Scientist: The target is a UspA domain-containing protein from Digenea, possibly a single domain of it: MSRRLSTFSKVPPIGSRSVLIAIDGSEHSKKAFDYYVNWLHRPDDSVTIYHAVEPVSLPTLSLSSPMANVKRVRELENDYSAECLRHNLIYQFLYESVEHIGASIIQQVEKYEVRLIVIGSRGLGAIKRTIMGSVSDYVVHHANTAVCVVPSIDEVECTS

The starting binder is a nanobody, numbered sequentially along its chain: QVQLQESGGGLVQAGGSLRLSCAASGSISSDSASGWYRQAPGKEREFVAAILSSGSTNYADSVKGRFTISRDNAKNTVYLQMNSLKPEDTAVYYCAVFEAFGIFQRYWGQGTQVTVSS

Folding the sequences together gives this model.
């Protein structure tokens, strides 16, 4: 007997912990995902892989064609889906174009009843002036749930 | 409820081939992903191969180049073609279907034994 799709919400199964992992296609966000898989994951977690982007309007900084952006997002979805299946995770992948990435992450907390947010310390924005990026800083200050900020190691090389 | 029925397992000599099938009863969403996992005695269940709704495939390193996952949507069936089999491939093979449409659901088959003799 086939399962019927819910038309009202994408609420996680009863009894599972809802986790949101914010990604932007960078190595920073991949390390945050890997950290979750290796150190935080619980059986039966319901994982939302969330990719939110801001529009870029400057000609010299614009994304390439709309077709290239669709292709980029599909490749990202495939890569994370493969990893989730490899680790036997219960997951969904969401993509949105939004004005404010940090605020959109906070909105997902209510929508999916998120109990844990996993985010890289950098990578979800263009700001390079601080150790913590503007998106992760916003999320830490505004979230009503636990936030795990995973540090980047790209700025430190071990030269034993 | 969706029920998964694996078939195609059995005994085969090293270097041989087997094709596993996983037929689903009922309707499976075109947005579902499917995969094959295996469990050898005394070991944890491990990932073998997956096919995503996009048609993209992914394989465990230990089976790349030897195994091929495919799907026939008209028959609601997922296949695993296993070539160049090794004794290390001996395990119970499980089919899984993951539906992410509004319901975080994962379905398992009962498993089919694959035994590769040296």
């Amino acid at each position: 007997m086939s399962r019927r799709l819910s038309t009202f919400s994408k609420v996680p199964p009863i009894g599972s912990r809802s986790v949101l992992i914010a990604i932007d296609g960078s190595e920073h966000s991949k390390k945050a995902f890997d950290y979750y898989v290796n150190w935080l994951h619980r059986p039966d977690d319901s994982v939302t892989i969330y990719h939110a982007v801001e529009p870029v309007s400057l000609p010299t900084l614009s994304l390439s064609s709309p077709m290239a952006n669709v292709k980029r997002v599909r490749e990202l979805e495939n890569d994370y889906s493969a990893e989730c299946l490899r680790h036997n995770l219960i997951y969904q992948f969401l993509y949105e174009s939004v004005e404010h990435i940090g605020a959109s992450i906070i909105q997902q907390v209510e929508k999916y009843e998120v109990r844990l947010i996993v985010i890289g310390s950098r990578g979800l924005g263009a700001i390079k002036r601080t150790i913590m990026g503007s998106v992760s800083d916003y999320v830490v200050h505004h979230a009503n749930t636990a936030v795990c900020v995973v540090p980047s190691i790209d700025e430190v090389e071990c030269t034993s | 409820q969706v029920q998964l029925q694996e078939s195609g397992g059995g005994l085969v000599q090293a270097g041989g081939s087997l094709r596993l099938s996983c037929a689903a009863s009922g309707s499976i969403s075109s947005d579902s992903a499917s995969g094959w996992y295996r469990q050898a005695p005394g070991k944890e269940r491990e990932f073998v191969a997956a096919i995503l709704s996009s048609g993209s495939t992914n394989y465990a390193d230990s089976v790349k180049g030897r195994f091929t996952i495919s799907r026939d949507n008209a028959k609601n069936t997922v296949y695993l073609q296993m070539n160049s089999l090794k004794p290390e491939d001996t395990a119970v093979y499980y089919c899984a279907v993951f539906e992410a449409f509004g319901i975080f659901q994962r379905y398992w088959g009962q498993g089919t034994q694959v035994t590769v003799s040296s």

Where does it sit?

Colleague: Across a helix, a loop and a strand. Structures and outcomes here are computed rather than measured, with each effect resting on a predicted interface. The binder's F47, A50 and L52 cover the target helix around N78, L85 and R86, while framework Y37 hydrogen-bonds to the L85 backbone. In CDR3, R106 hydrogen-bonds to the target's loop residue N88, F98 rests on its strand residue Y91, and F104 spreads over I90, Y91, Q92 and their neighbours.

Scientist: With the binder edits G26->Q and L52->I, is binding tightened or loosened?

Colleague: Greatly loosened, by the prediction, with no reliable pose. G26 in CDR1 only grazes the target's S2, while L52 in CDR2 lies against N78. Isoleucine's earlier branching may fit the helix poorly, or CDR1 may need glycine's flexibility.

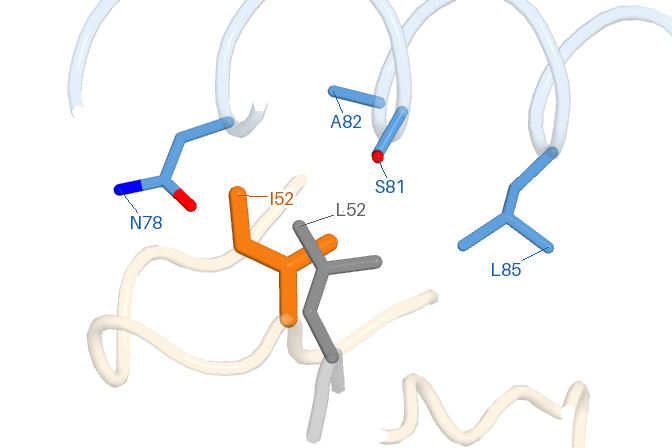
L52->I near target N78, S81, A82 and L85, with the old side chain gray, the new one orange and the target blue. In every panel, a dashed line is a polar contact in that particular model; the text counts only contacts that most of the models share.

Scientist: Is complex formation favoured or disfavoured by G26->D with G102->E?

Colleague: Strongly disfavoured in the model, which cannot place the binder confidently. G26 merely brushes the target's S2, and G102 in CDR3 its K10, so contacts explain little. Losing two glycines may restrict the loops.

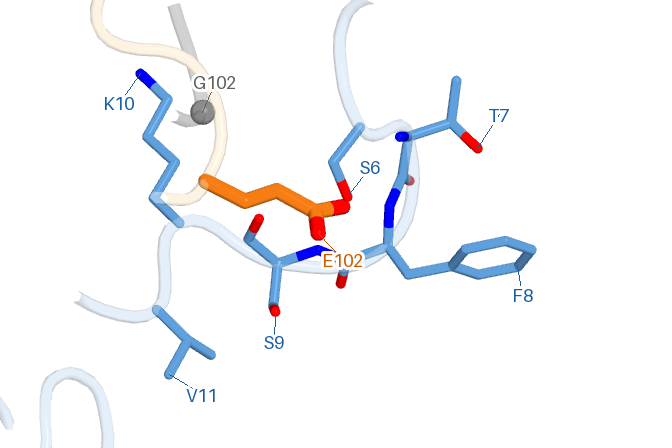
G102->E overlaid on the earlier pose, beside target S6 through V11.

Scientist: Do S27->D and L52->R make the association less stable?

Colleague: Yes, far less stable, as predicted, and the pose is uncertain. S27 in CDR1 hardly meets the target's S2. Arginine puts a long, charged chain where leucine lies on N78, a plausible misfit, though the edits aren't separated.

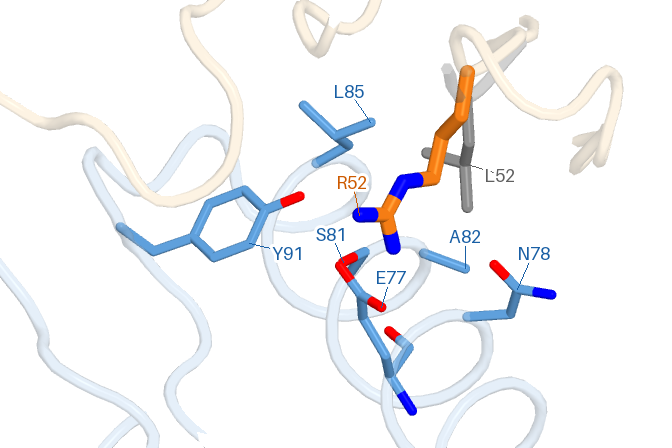
L52->R overlaid on the earlier pose, near target E77, N78, S81 and L85.

Scientist: What do N58->D and F98->H do to binding?

Colleague: They are predicted to tighten it. In CDR2, N58 only skims the target's A82, whereas D58 forms a salt bridge with R86. Position 98 moves from the target's Y91 to L85, and the binder's R106 gains packing on I90. Charge pairing is an appealing explanation, but either edit could contribute. Both carry forward in the current lead.

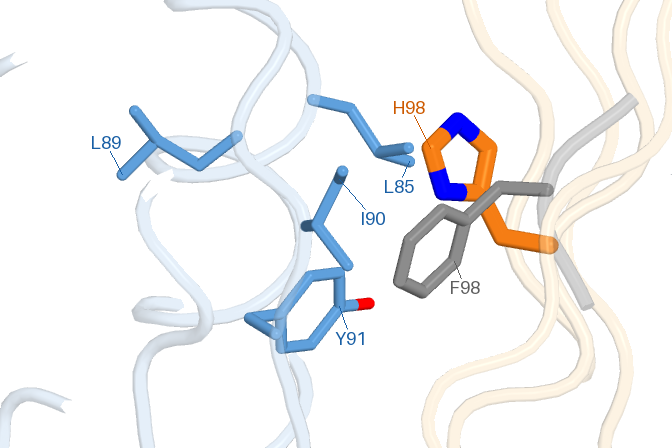
F98->H near target L85, L89, I90 and Y91.

Scientist: Do R106->Y and Y107->M, both in CDR3, favour the complex?

Colleague: They heavily disfavour it in the prediction, leaving no dependable pose. R106 hydrogen-bonds to the target's N88, backbone included, and lies along I90, while Y107 touches the target's L5. Tyrosine probably cannot reproduce arginine's reach and multiple donors.

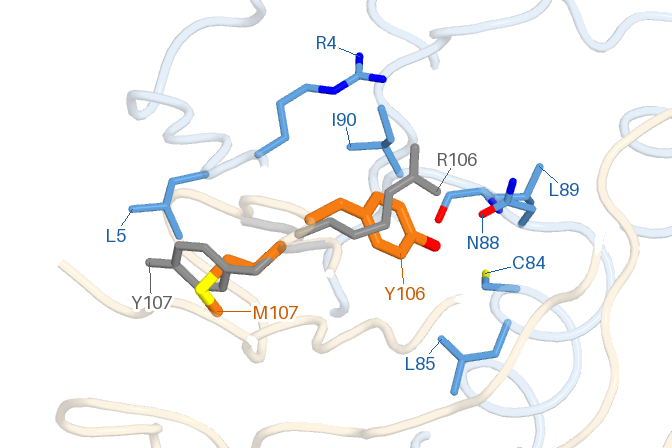
R106->Y and Y107->M overlaid on the earlier pose, with target L5, N88 and I90.

Scientist: Is the association less stable with A100->Y and R106->I?

Colleague: Yes, much less in the model, and no convincing pose emerges. A100 in CDR3 sits lightly by the target's Y91, Q92 and F93, where a ring might crowd. Isoleucine's side chain also cannot make R106's hydrogen bonds to N88.

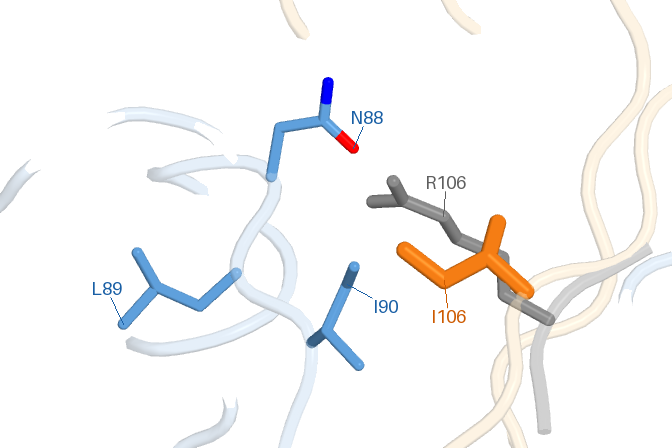
R106->I overlaid on the earlier pose, beside target N88, L89 and I90.

Scientist: Do A33->N and F101->I tighten or loosen binding?

Colleague: Tighten it, by the look of the prediction. A33 in CDR1 scarcely reaches the target's L85, but N33 rests on it and hydrogen-bonds to Y91, which suits a small polar amide. Position 101 in CDR3 has no consistent contact either way. That suggests N33 matters more, without proving it. Both edits join the current lead.

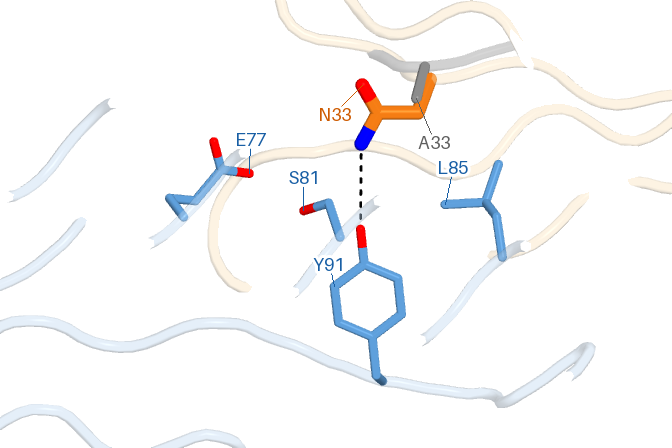
A33->N near target E77, S81, L85 and Y91.

Scientist: How does complex formation respond to F104->T with R106->H?

Colleague: It is predicted to be sharply disfavoured, with no settled pose. F104 covers the target's P12, S46, V47 and I90 through Q92, and threonine offers less nonpolar surface. Histidine is probably too short for R106's bonds to N88. Each replacement of R106 has fared badly, though always alongside another edit.

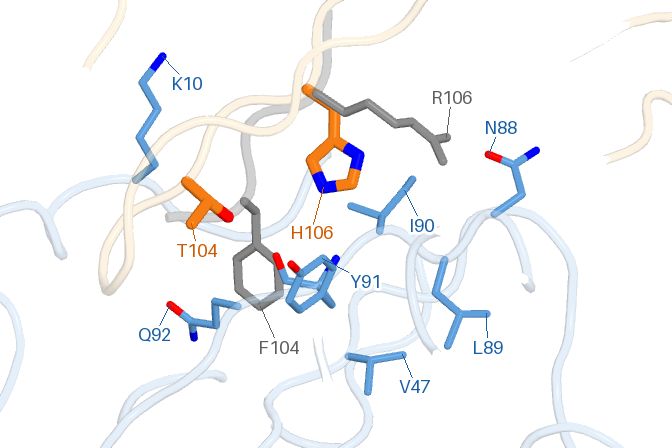
F104->T and R106->H overlaid on the earlier pose, with target V47, N88, I90, Y91 and Q92.

Scientist: Do N33->W and G102->N destabilise the association?

Colleague: Yes, severely in the model, which finds no trustworthy pose. Tryptophan may be too bulky for N33's place by the target's L85 and Y91. G102 only grazes the target's F8 and Q92 through L94, but may help CDR3 turn.

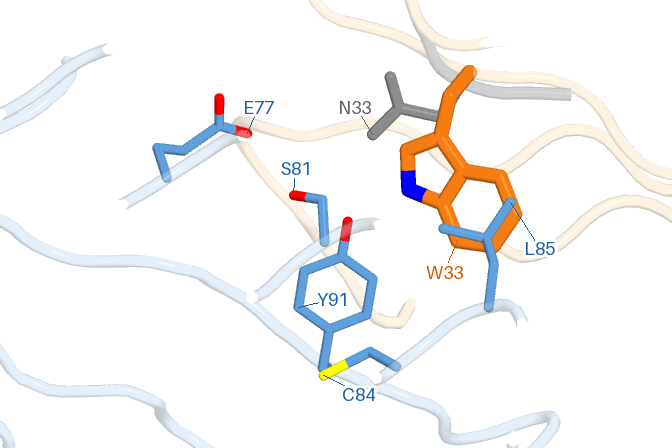
N33->W overlaid on the earlier pose, near target S81, C84, L85 and Y91.

Scientist: With Y59->D and I103->V, is binding tighter or looser?

Colleague: Seemingly neither, as modelled, so the current lead stays. Position 59 in CDR2 keeps its backbone hydrogen bond to the target's R86. In CDR3, position 103 trades packing on F8 and K10 for a backbone bond to Q92, and G102 pairs with the target's F93 backbone. The binder's K64, however, comes near the like-charged R86, so gains and losses may cancel.

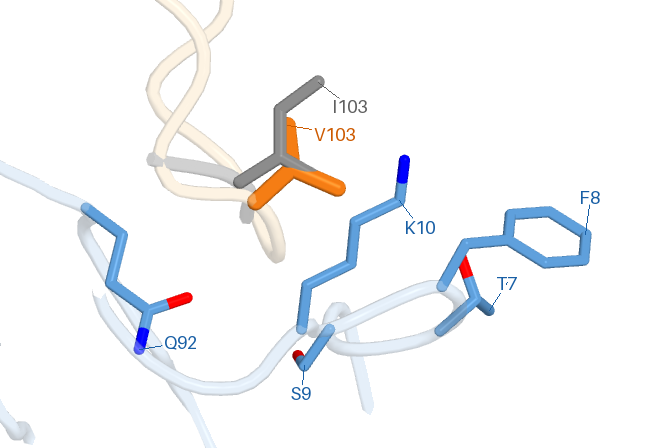
I103->V near target F8, K10 and Q92.

Scientist: Is the complex favoured by N33->M with I103->V?

Colleague: It is strongly disfavoured in the prediction, and the pose shifts. M33 lies on the target's S81 and L85 but loses the hydrogen bond to Y91. V103 gives up F8 and K10 and just brushes Q92, and the binder's L52 leaves S81. Since V103 is tolerated in the previous candidate, suspicion falls on methionine.

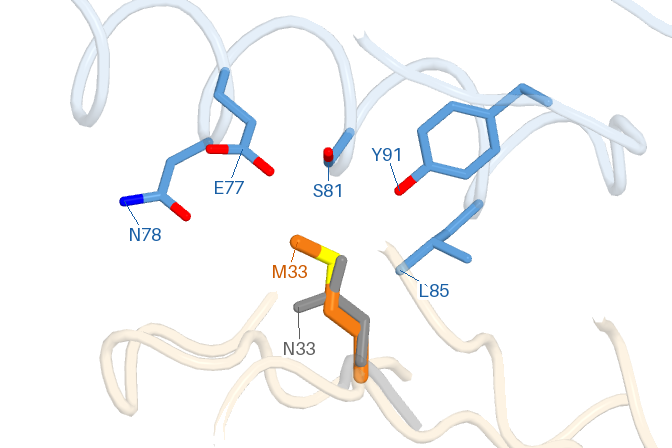
N33->M near target N78, S81, L85 and Y91.

Scientist: Do S54->Y and Y59->R, both in CDR2, make the association less stable?

Colleague: No, predicted stability is about the same. S54 hardly touches the target's N78, while Y54 lies against R74 and hydrogen-bonds to it. The binder's F104 gains P13 but loses Y91, L52 loses S81, and R59 loses the backbone bond to R86. The exchange looks even, and neither edit is kept.

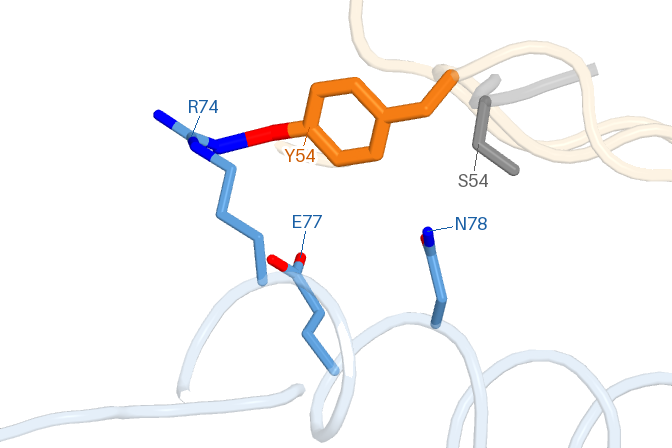
S54->Y beside target R74, E77 and N78.

Scientist: What happens to binding with H98->Y and F104->P?

Colleague: It is predicted to tighten, with a shift in pose. In the current lead, H98 rests on the target's Y91 and hydrogen-bonds to its backbone. The longer Y98 spans L85 and Y91 and hydrogen-bonds to N88, tying helix, strand and loop together. P104 keeps only Y91 and Q92 from phenylalanine's broad patch, but may stiffen CDR3, and R106 adds packing on N88. The credit can't be divided, and both edits enter the current lead.

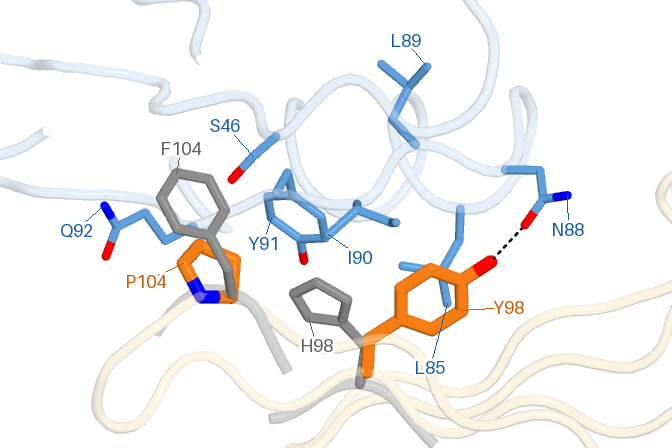
F104->P and H98->Y with target L85, N88, I90, Y91 and Q92.

Scientist: Do Y59->H and P104->E favour or disfavour complex formation?

Colleague: They greatly disfavour it in the model, and the binder moves. H59 keeps the backbone bond to the target's R86, but E104 makes no lasting contact where proline meets Y91 and Q92, and R106 loses its packing on N88. A flexible, charged side chain at 104 seems the likelier cause.

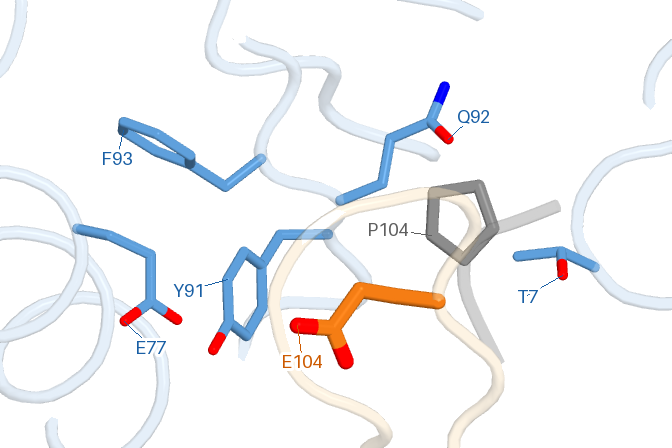
P104->E with the old binder overlaid on the new pose, near target Y91, Q92 and F93.

Scientist: Is the association less stable with A50->N and Y98->V?

Colleague: Yes, far less by the prediction, with no credible pose. A50 in CDR2 sits against the target's nonpolar L85, where an amide may fit badly. Valine lacks both the ring Y98 lays on L85 and Y91 and its hydroxyl for N88.

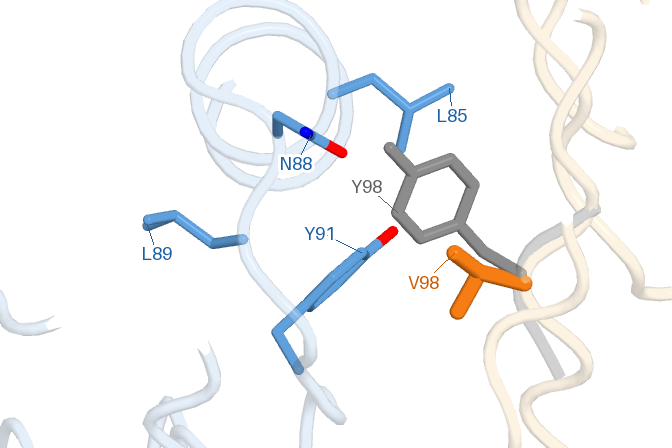
Y98->V overlaid on the earlier pose, near target L85, N88, L89 and Y91.

Scientist: Which design comes out best overall?

Colleague: The current lead, carrying A33->N, N58->D, F98->Y, F101->I and F104->P. Its modelled interface is confident, and it is predicted to bind far better than the start: QVQLQESGGGLVQAGGSLRLSCAASGSISSDSNSGWYRQAPGKEREFVAAILSSGSTDYADSVKGRFTISRDNAKNTVYLQMNSLKPEDTAVYYCAVYEAIGIPQRYWGQGTQVTVSS

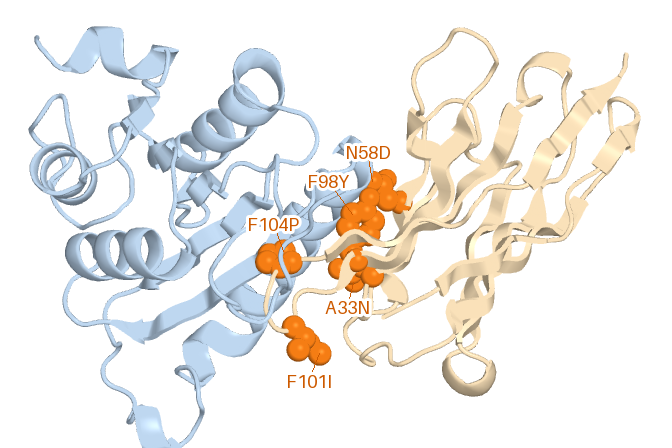
The final complex, with the target pale blue, the binder pale orange and side chains that differ from the start as orange spheres.

Scientist: So what does this target want from a binder?

Colleague: The predictions favour close cover of its helix, especially L85 and R86, by the binder's Y37, F47, small A50 and L52, plus an acid at 58 to pair with R86. Around the target's Y91 they favour a small hydrogen-bonding residue at 33, tyrosine at 98 to reach L85 and N88 too, and a nonpolar ring at 104, proline in the best design. They favour arginine at 106, which finally bonds to the target's N88, lies on I90 and forms a salt bridge with D44.

Because edits come in pairs, the cautions are inferences: avoid large hydrophobic residues at 33, polar ones at 50 or 104, a short side chain at 98, and replacing L52, R106 or the glycines at 26 and 102.